Student: What chemical problem does a binder face on the GIY-YIG domain of UvrABC system protein C from Dichelobacter nodosus?

Tutor: The site mixes oily and charged side chains across helices, strands and loops, so a binder must cover the oily ones without stranding the charges away from water. Every structure and outcome here is computed, with no laboratory measurement behind it.

Student: The target is: TLSGVYQMRDQNGTVLYVGKAKNLRQRLSHYFQKTGLSVKTRALMRAVYDIQTTSTPTEAEALLLENNLIKQYQPKFNI

The starting nanobody, numbered sequentially along its chain, is: QVQLVESGGGLVRTGGSLRLSCAASGSDLKMEYSKWYRQAPGLQREWIATILGSGSVIYASSVEGRFTGSRENEETVYLYLNNLEPEDTAVYYCEVIDIVEDRYYWGQGTQVTVSS

Predicted structure:
């Protein structure tokens, strides 16, 4: 398992959402299952064109990176 | 009318390989966001891979390292199944989301049977 951060981007390259996970593969698989997704999350997934992941050695580093990327990109699906 | 057709299934021995394909017919549907899933008799449907618009593929842990997805062009995607085990026996389906129309399309599936 790998901790880290993922960025969901649309087809123009705009960052739509930034998230972190203790296990990137497990977190990402959740988005592709049909059950349990909120209306907002389904809207996000309709817009996603690509997902970029960045592995980090620790969860603390993932949290810091996530915070920095949210500040930098102000993604519309965060909060 | 859009129709998805899965093909490439068959009977193989343990350790064998197959290439599944999913092709759209009938319209200008682009295969920009497609999923592969499978269902064995008596079991729930299992998601196995998603091919994103960029061509990047996300796999379920159960098949990672053994299965490879790819998009050949805007109308056809493939799923390469390697090192097959009897537990991979299932009907394999593709599903495509038309983001513009907000509609889902799926095929009737292709049977994969892995013998010991």

Each step makes one replacement in the parent, the best binder so far. In which direction does glutamate 95 to tryptophan, in CDR3, push binding?

Tutor: Downward, by prediction. Neither version docks reliably, so no contact explains the cost of trading an acid for a large ring.

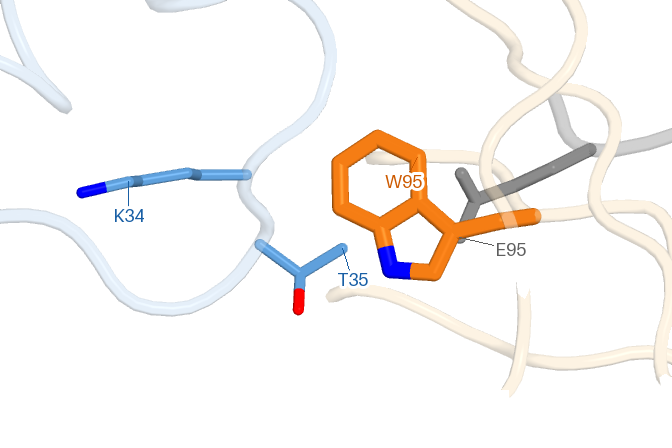
Glutamate 95 to tryptophan near target Lys34 and Thr35, with the old side chain gray, the new one orange and target residues blue. Each close-up shows one of several predicted models, with close polar atoms joined by dashes; some don't hold up in repeat predictions, and the text doesn't count them.

Student: I only have budget for improvements. Does serine 54 to threonine, in CDR2, qualify?

Tutor: It doesn't; predicted binding goes down. Threonine adds just a methyl group, but both placements are too uncertain to interpret.

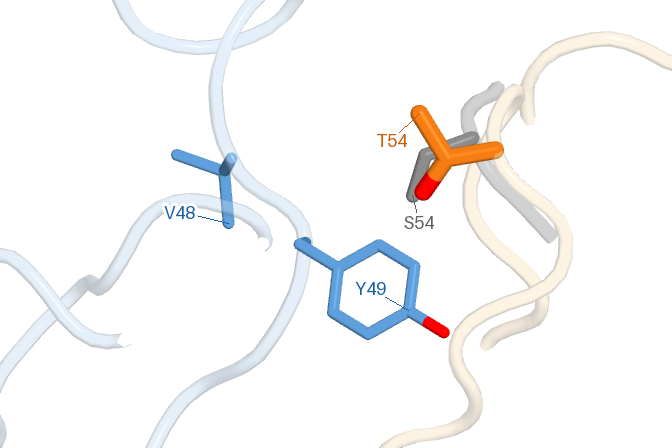
Serine 54 to threonine near target Val48 and Tyr49, with the old binder laid onto the new pose.

Student: Is serine 54 to aspartate an improvement?

Tutor: No, a predicted regression. It adds negative charge, and there is still no dependable pose to supply a reason.

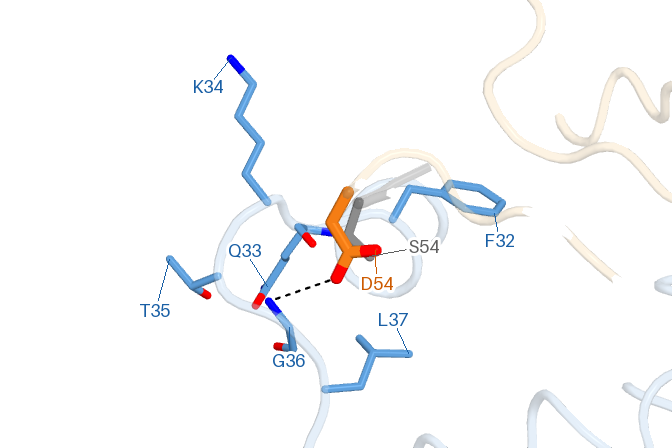
Serine 54 to aspartate near target Phe32 through Leu37, with the old binder laid onto the new pose.

Student: Does glycine 53 to aspartate strengthen binding?

Tutor: No, modelled binding gets weaker. Aspartate brings charge and less backbone freedom to CDR2, but with docking unresolved, neither can be blamed.

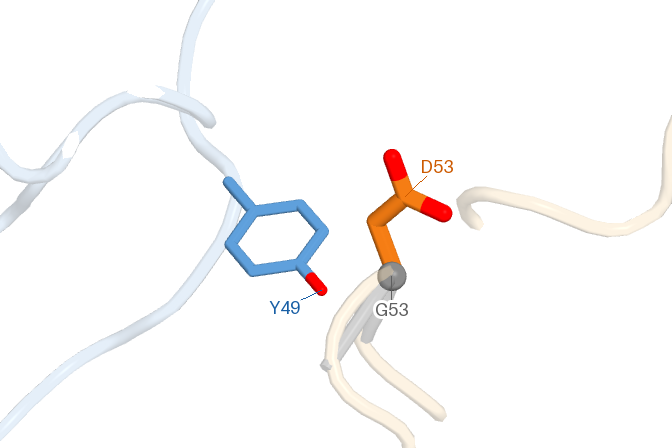
Glycine 53 to aspartate beside target Tyr49.

Student: Which way does isoleucine 99 to phenylalanine, in CDR3, push binding?

Tutor: Upward, in the prediction, and this becomes the parent. A credible pose now emerges, with the ring against target Leu37, Met45 and Arg46 and its backbone hydrogen-bonded to Arg46. The broader ring probably covers this largely oily patch better.

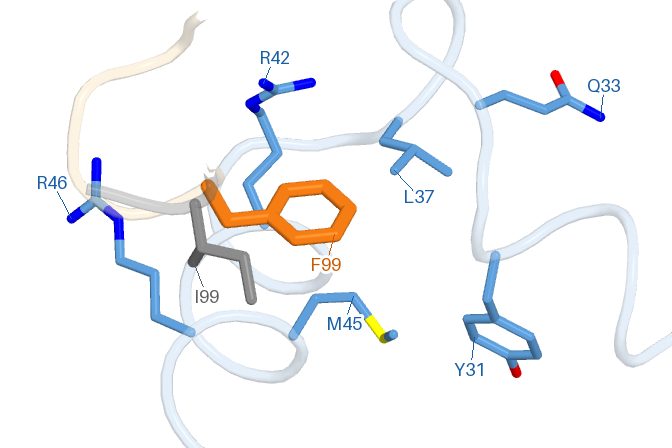
Isoleucine 99 to phenylalanine near target Leu37, Met45 and Arg46, with the old binder laid onto the new pose.

Student: Does leucine 52 to tryptophan, in CDR2, earn a place in my budget?

Tutor: It doesn't; expected binding falls. Leucine nestles against target Phe32, Asp50 and Ile51, whereas tryptophan leaves the docking uncertain. The double ring may be too big.

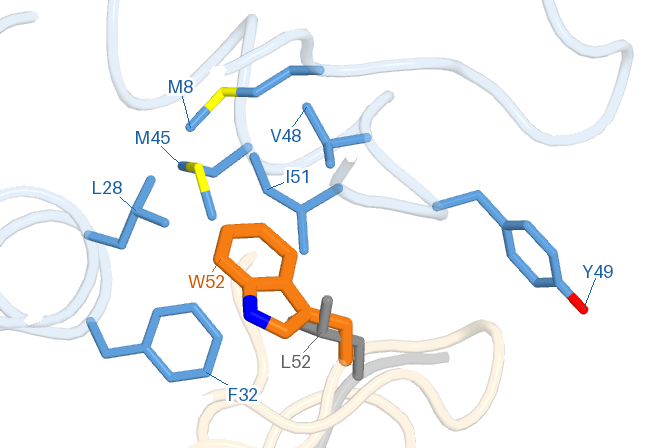
Leucine 52 to tryptophan near target Phe32, Tyr49 and Ile51.

Student: Does glutamate 32 to lysine, in CDR1, represent an improvement?

Tutor: Yes, a predicted improvement, and we carry it forward. Neither side chain keeps a steady contact with the target, and binder Asp102 loses its salt bridge to target Arg46, so the contacts don't explain the gain.

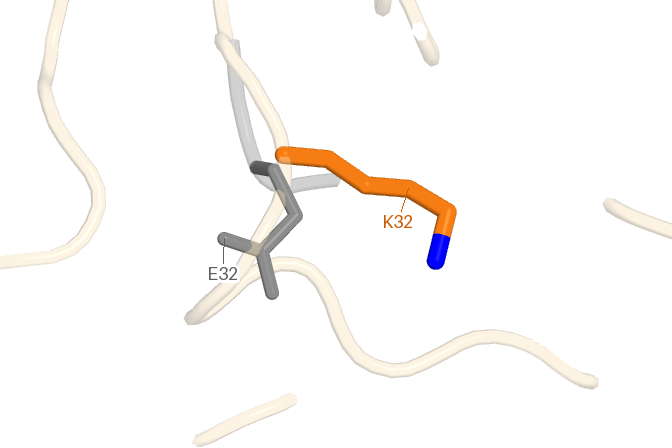
Glutamate 32 to lysine, with no target residue close enough to draw.

Student: Does glycine 53 to histidine strengthen binding?

Tutor: No, computed binding stays about the same, so the parent stands. Glycine's backbone hydrogen bond with target Tyr49 gives way to histidine resting against that residue. Target Phe32 gains contact with binder Phe99 and loses it with binder Ile58. These trades may cancel.

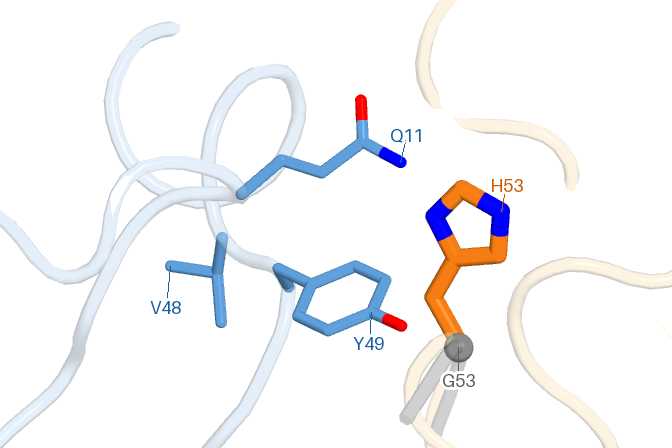
Glycine 53 to histidine near target Gln11, Val48 and Tyr49.

Student: Where does serine 54 to tyrosine send binding?

Tutor: Sharply downward, as modelled. Serine pairs its backbone with target Tyr49 and hydrogen-bonds to target Asp50. Tyrosine still touches both but loses those bonds, reaching the backbone of target Gln11 instead, while binder Ile58 leaves target Phe32. Its bulk plausibly disturbs the fit along the strand.

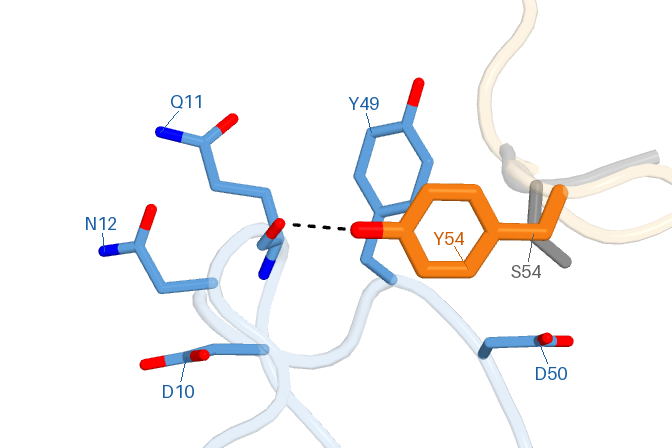
Serine 54 to tyrosine near target Gln11, Tyr49 and Asp50.

Student: Is serine 54 to asparagine worth my budget?

Tutor: It isn't; predicted binding drops steeply. Asparagine keeps the same kinds of contact with target Tyr49 and Asp50, so they leave the loss unexplained.

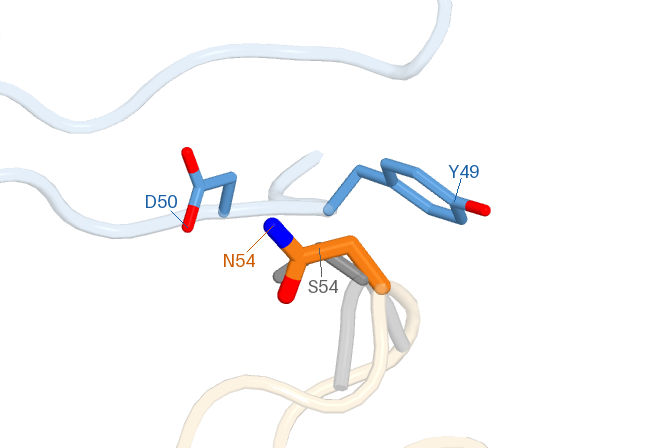
Serine 54 to asparagine beside target Tyr49 and Asp50.

Student: Is serine 54 to aspartate an improvement on the current parent?

Tutor: No, a large predicted regression. Serine's bonds to the target strand disappear along with any reliable pose. Repulsion from target Asp50 could contribute, but neutral replacements lose too, suggesting that serine's small size matters.

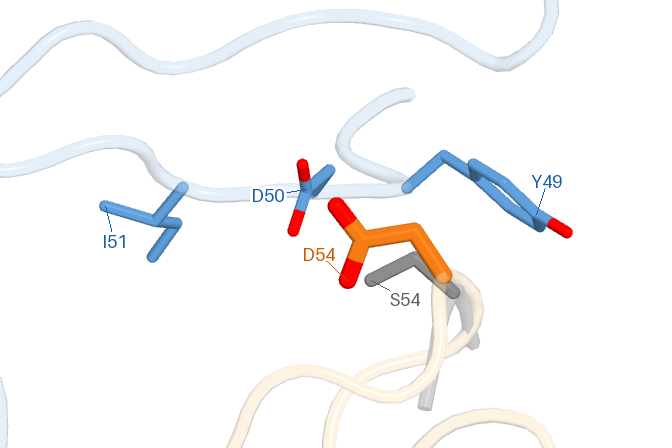
Serine 54 to aspartate near target Tyr49, Asp50 and Ile51, with the variant laid onto the earlier design's pose.

Student: Does serine 56 to arginine, also in CDR2, strengthen binding?

Tutor: Yes, it strengthens modelled binding and becomes the parent. Serine's hydrogen bond to target Asp50 becomes a salt bridge, and arginine also bonds to the backbone of target Ile51, which binder Ile58 now touches. A long, positive side chain seems to suit this acidic stretch.

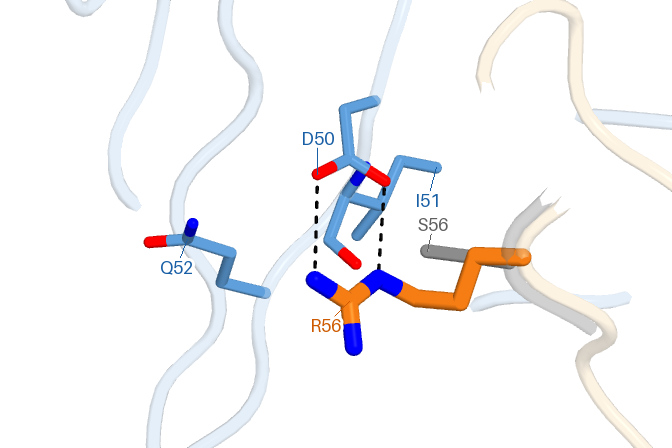
Serine 56 to arginine near target Asp50, Ile51 and Gln52.

Student: In which direction does aspartate 102 to leucine, in CDR3, push binding?

Tutor: Downward, by prediction. In this parent, aspartate forms a salt bridge with target Arg42, while leucine merely grazes target Arg46. Binder Met31, Ile58 and Tyr104 also lose contacts. An acid likely suits this positively charged helix better.

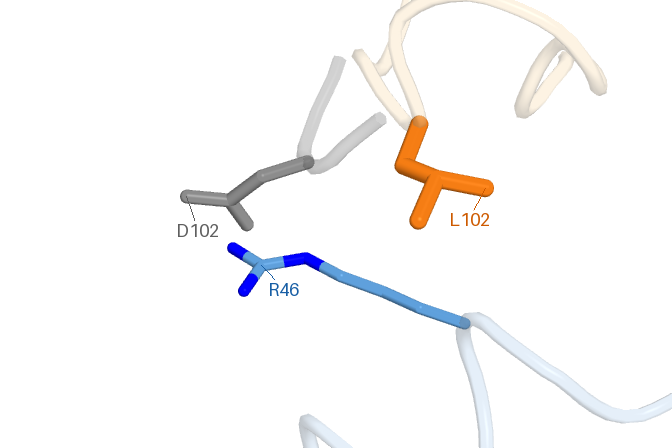
Aspartate 102 to leucine near target Arg46, with the old binder laid onto the new pose.

Student: Does tyrosine 33 to serine, in CDR1, qualify for my budget?

Tutor: It doesn't; expected binding is flat. Tyrosine lies against target Phe32 and Met45 and bonds to the backbones of Met45 and Val48, while serine holds nothing steadily. The pose shifts and other contacts go, but binder Lys32 and Ile97 reach target Arg46, and binder Gly53 bonds to target Tyr49, perhaps compensating.

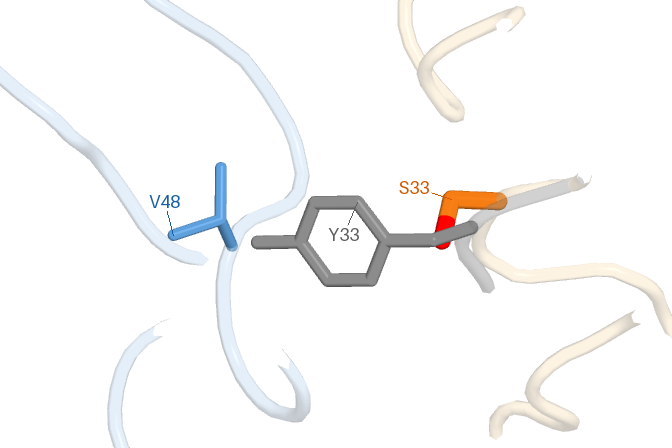
Tyrosine 33 to serine near target Val48, with the old binder laid onto the new pose.

Student: Does tyrosine 33 to tryptophan represent an improvement?

Tutor: No, a computed regression. Tryptophan touches target Phe32, Met45 and Val48 without tyrosine's hydrogen bonds, and binder Met31 and Ile58 lose contacts. Serine also lacks those bonds at no net cost, so bulk is the likelier problem.

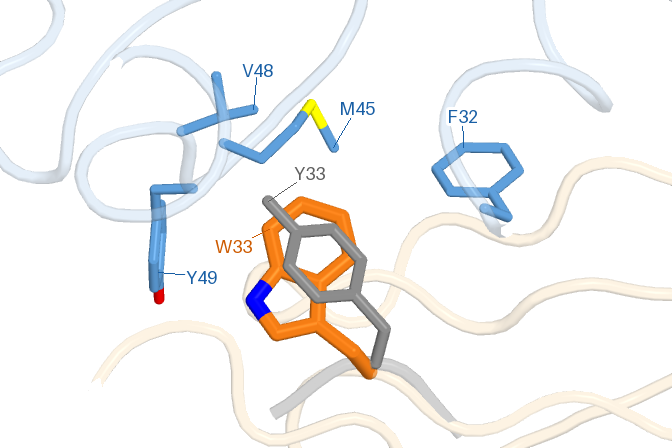
Tyrosine 33 to tryptophan near target Phe32, Met45 and Val48.

Student: Does tyrosine 59 to threonine, in CDR2, strengthen binding?

Tutor: No, predicted binding stays about the same, and we keep tyrosine. It only brushes target Arg25, whereas threonine hydrogen-bonds to it through backbone and side chain. The pose shifts, adding contacts with target Arg46 and Tyr49 but pulling binder Tyr33 off target Phe32 and Met45, which may offset the gains.

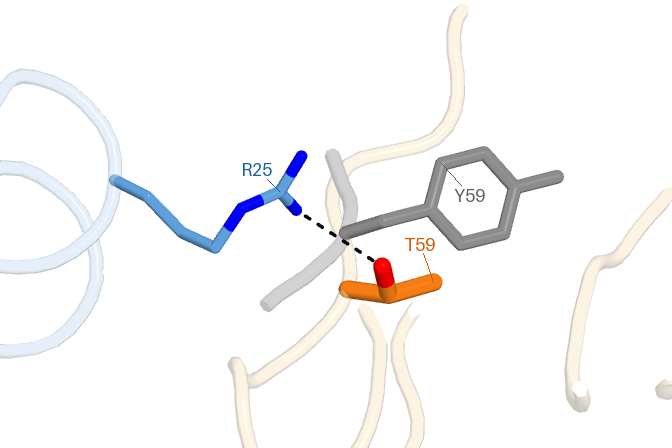
Tyrosine 59 to threonine beside target Arg25.

Student: Which way does tyrosine 104 to arginine, in CDR3, push binding?

Tutor: Downward, as modelled. Tyrosine leans on target Lys34 and hydrogen-bonds to its backbone and to target Arg42. Arginine keeps only the contact with Lys34, and its charge is probably unwelcome beside these positive residues.

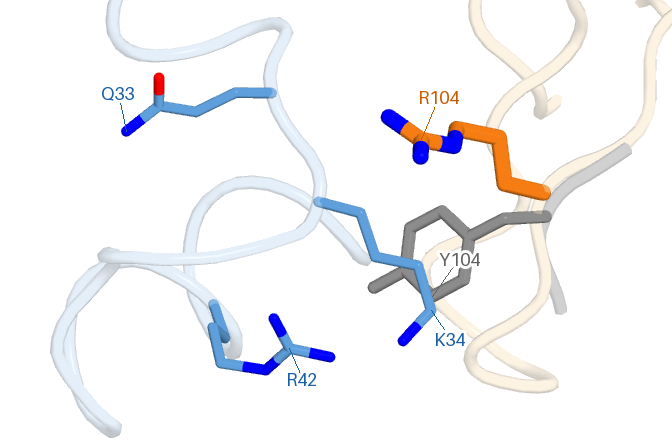
Tyrosine 104 to arginine near target Gln33, Lys34 and Arg42.

Student: Which design is best overall?

Tutor: The one combining isoleucine 99 to phenylalanine, glutamate 32 to lysine and serine 56 to arginine. Its predicted binding is far better than the start's, with moderate confidence in the interface.

Its sequence is: QVQLVESGGGLVRTGGSLRLSCAASGSDLKMKYSKWYRQAPGLQREWIATILGSGRVIYASSVEGRFTGSRENEETVYLYLNNLEPEDTAVYYCEVIDFVEDRYYWGQGTQVTVSS

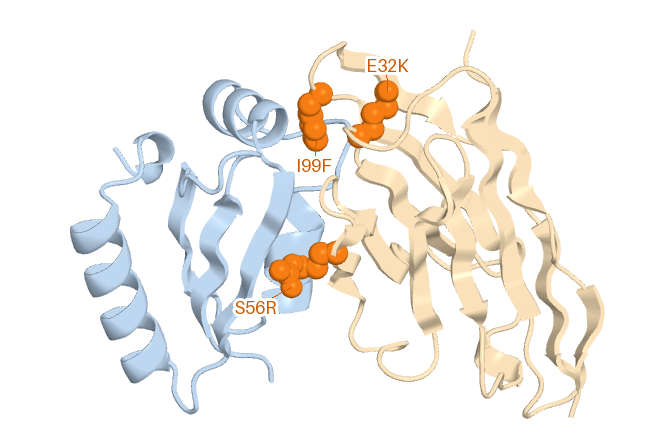
The whole final complex, with the target pale blue, the binder pale orange and side chains that differ from the start as orange spheres.

Student: So what does this target want from a binder?

Tutor: The predictions favor hydrophobic cover bordered by matched charges. Binder Phe99 supplies a ring for target Leu37 and Met45, while binder Tyr33, Leu52, Ile58 and Ile97 gather around target Phe32, although Tyr33 can shrink without net loss. Along the target strand, they favor a small serine at binder position 54 and an arginine at 56 to meet target Asp50.

Facing target Lys34 and Arg42, they favor the binder's acidic Glu95 and Asp102 and its hydrogen-bonding Tyr104. Binder Lys32 is preferred for reasons the contacts don't reveal. They disfavor tryptophan at binder positions 33, 52 and 95, aspartate at 53, larger side chains at 54, leucine at 102 and arginine at 104.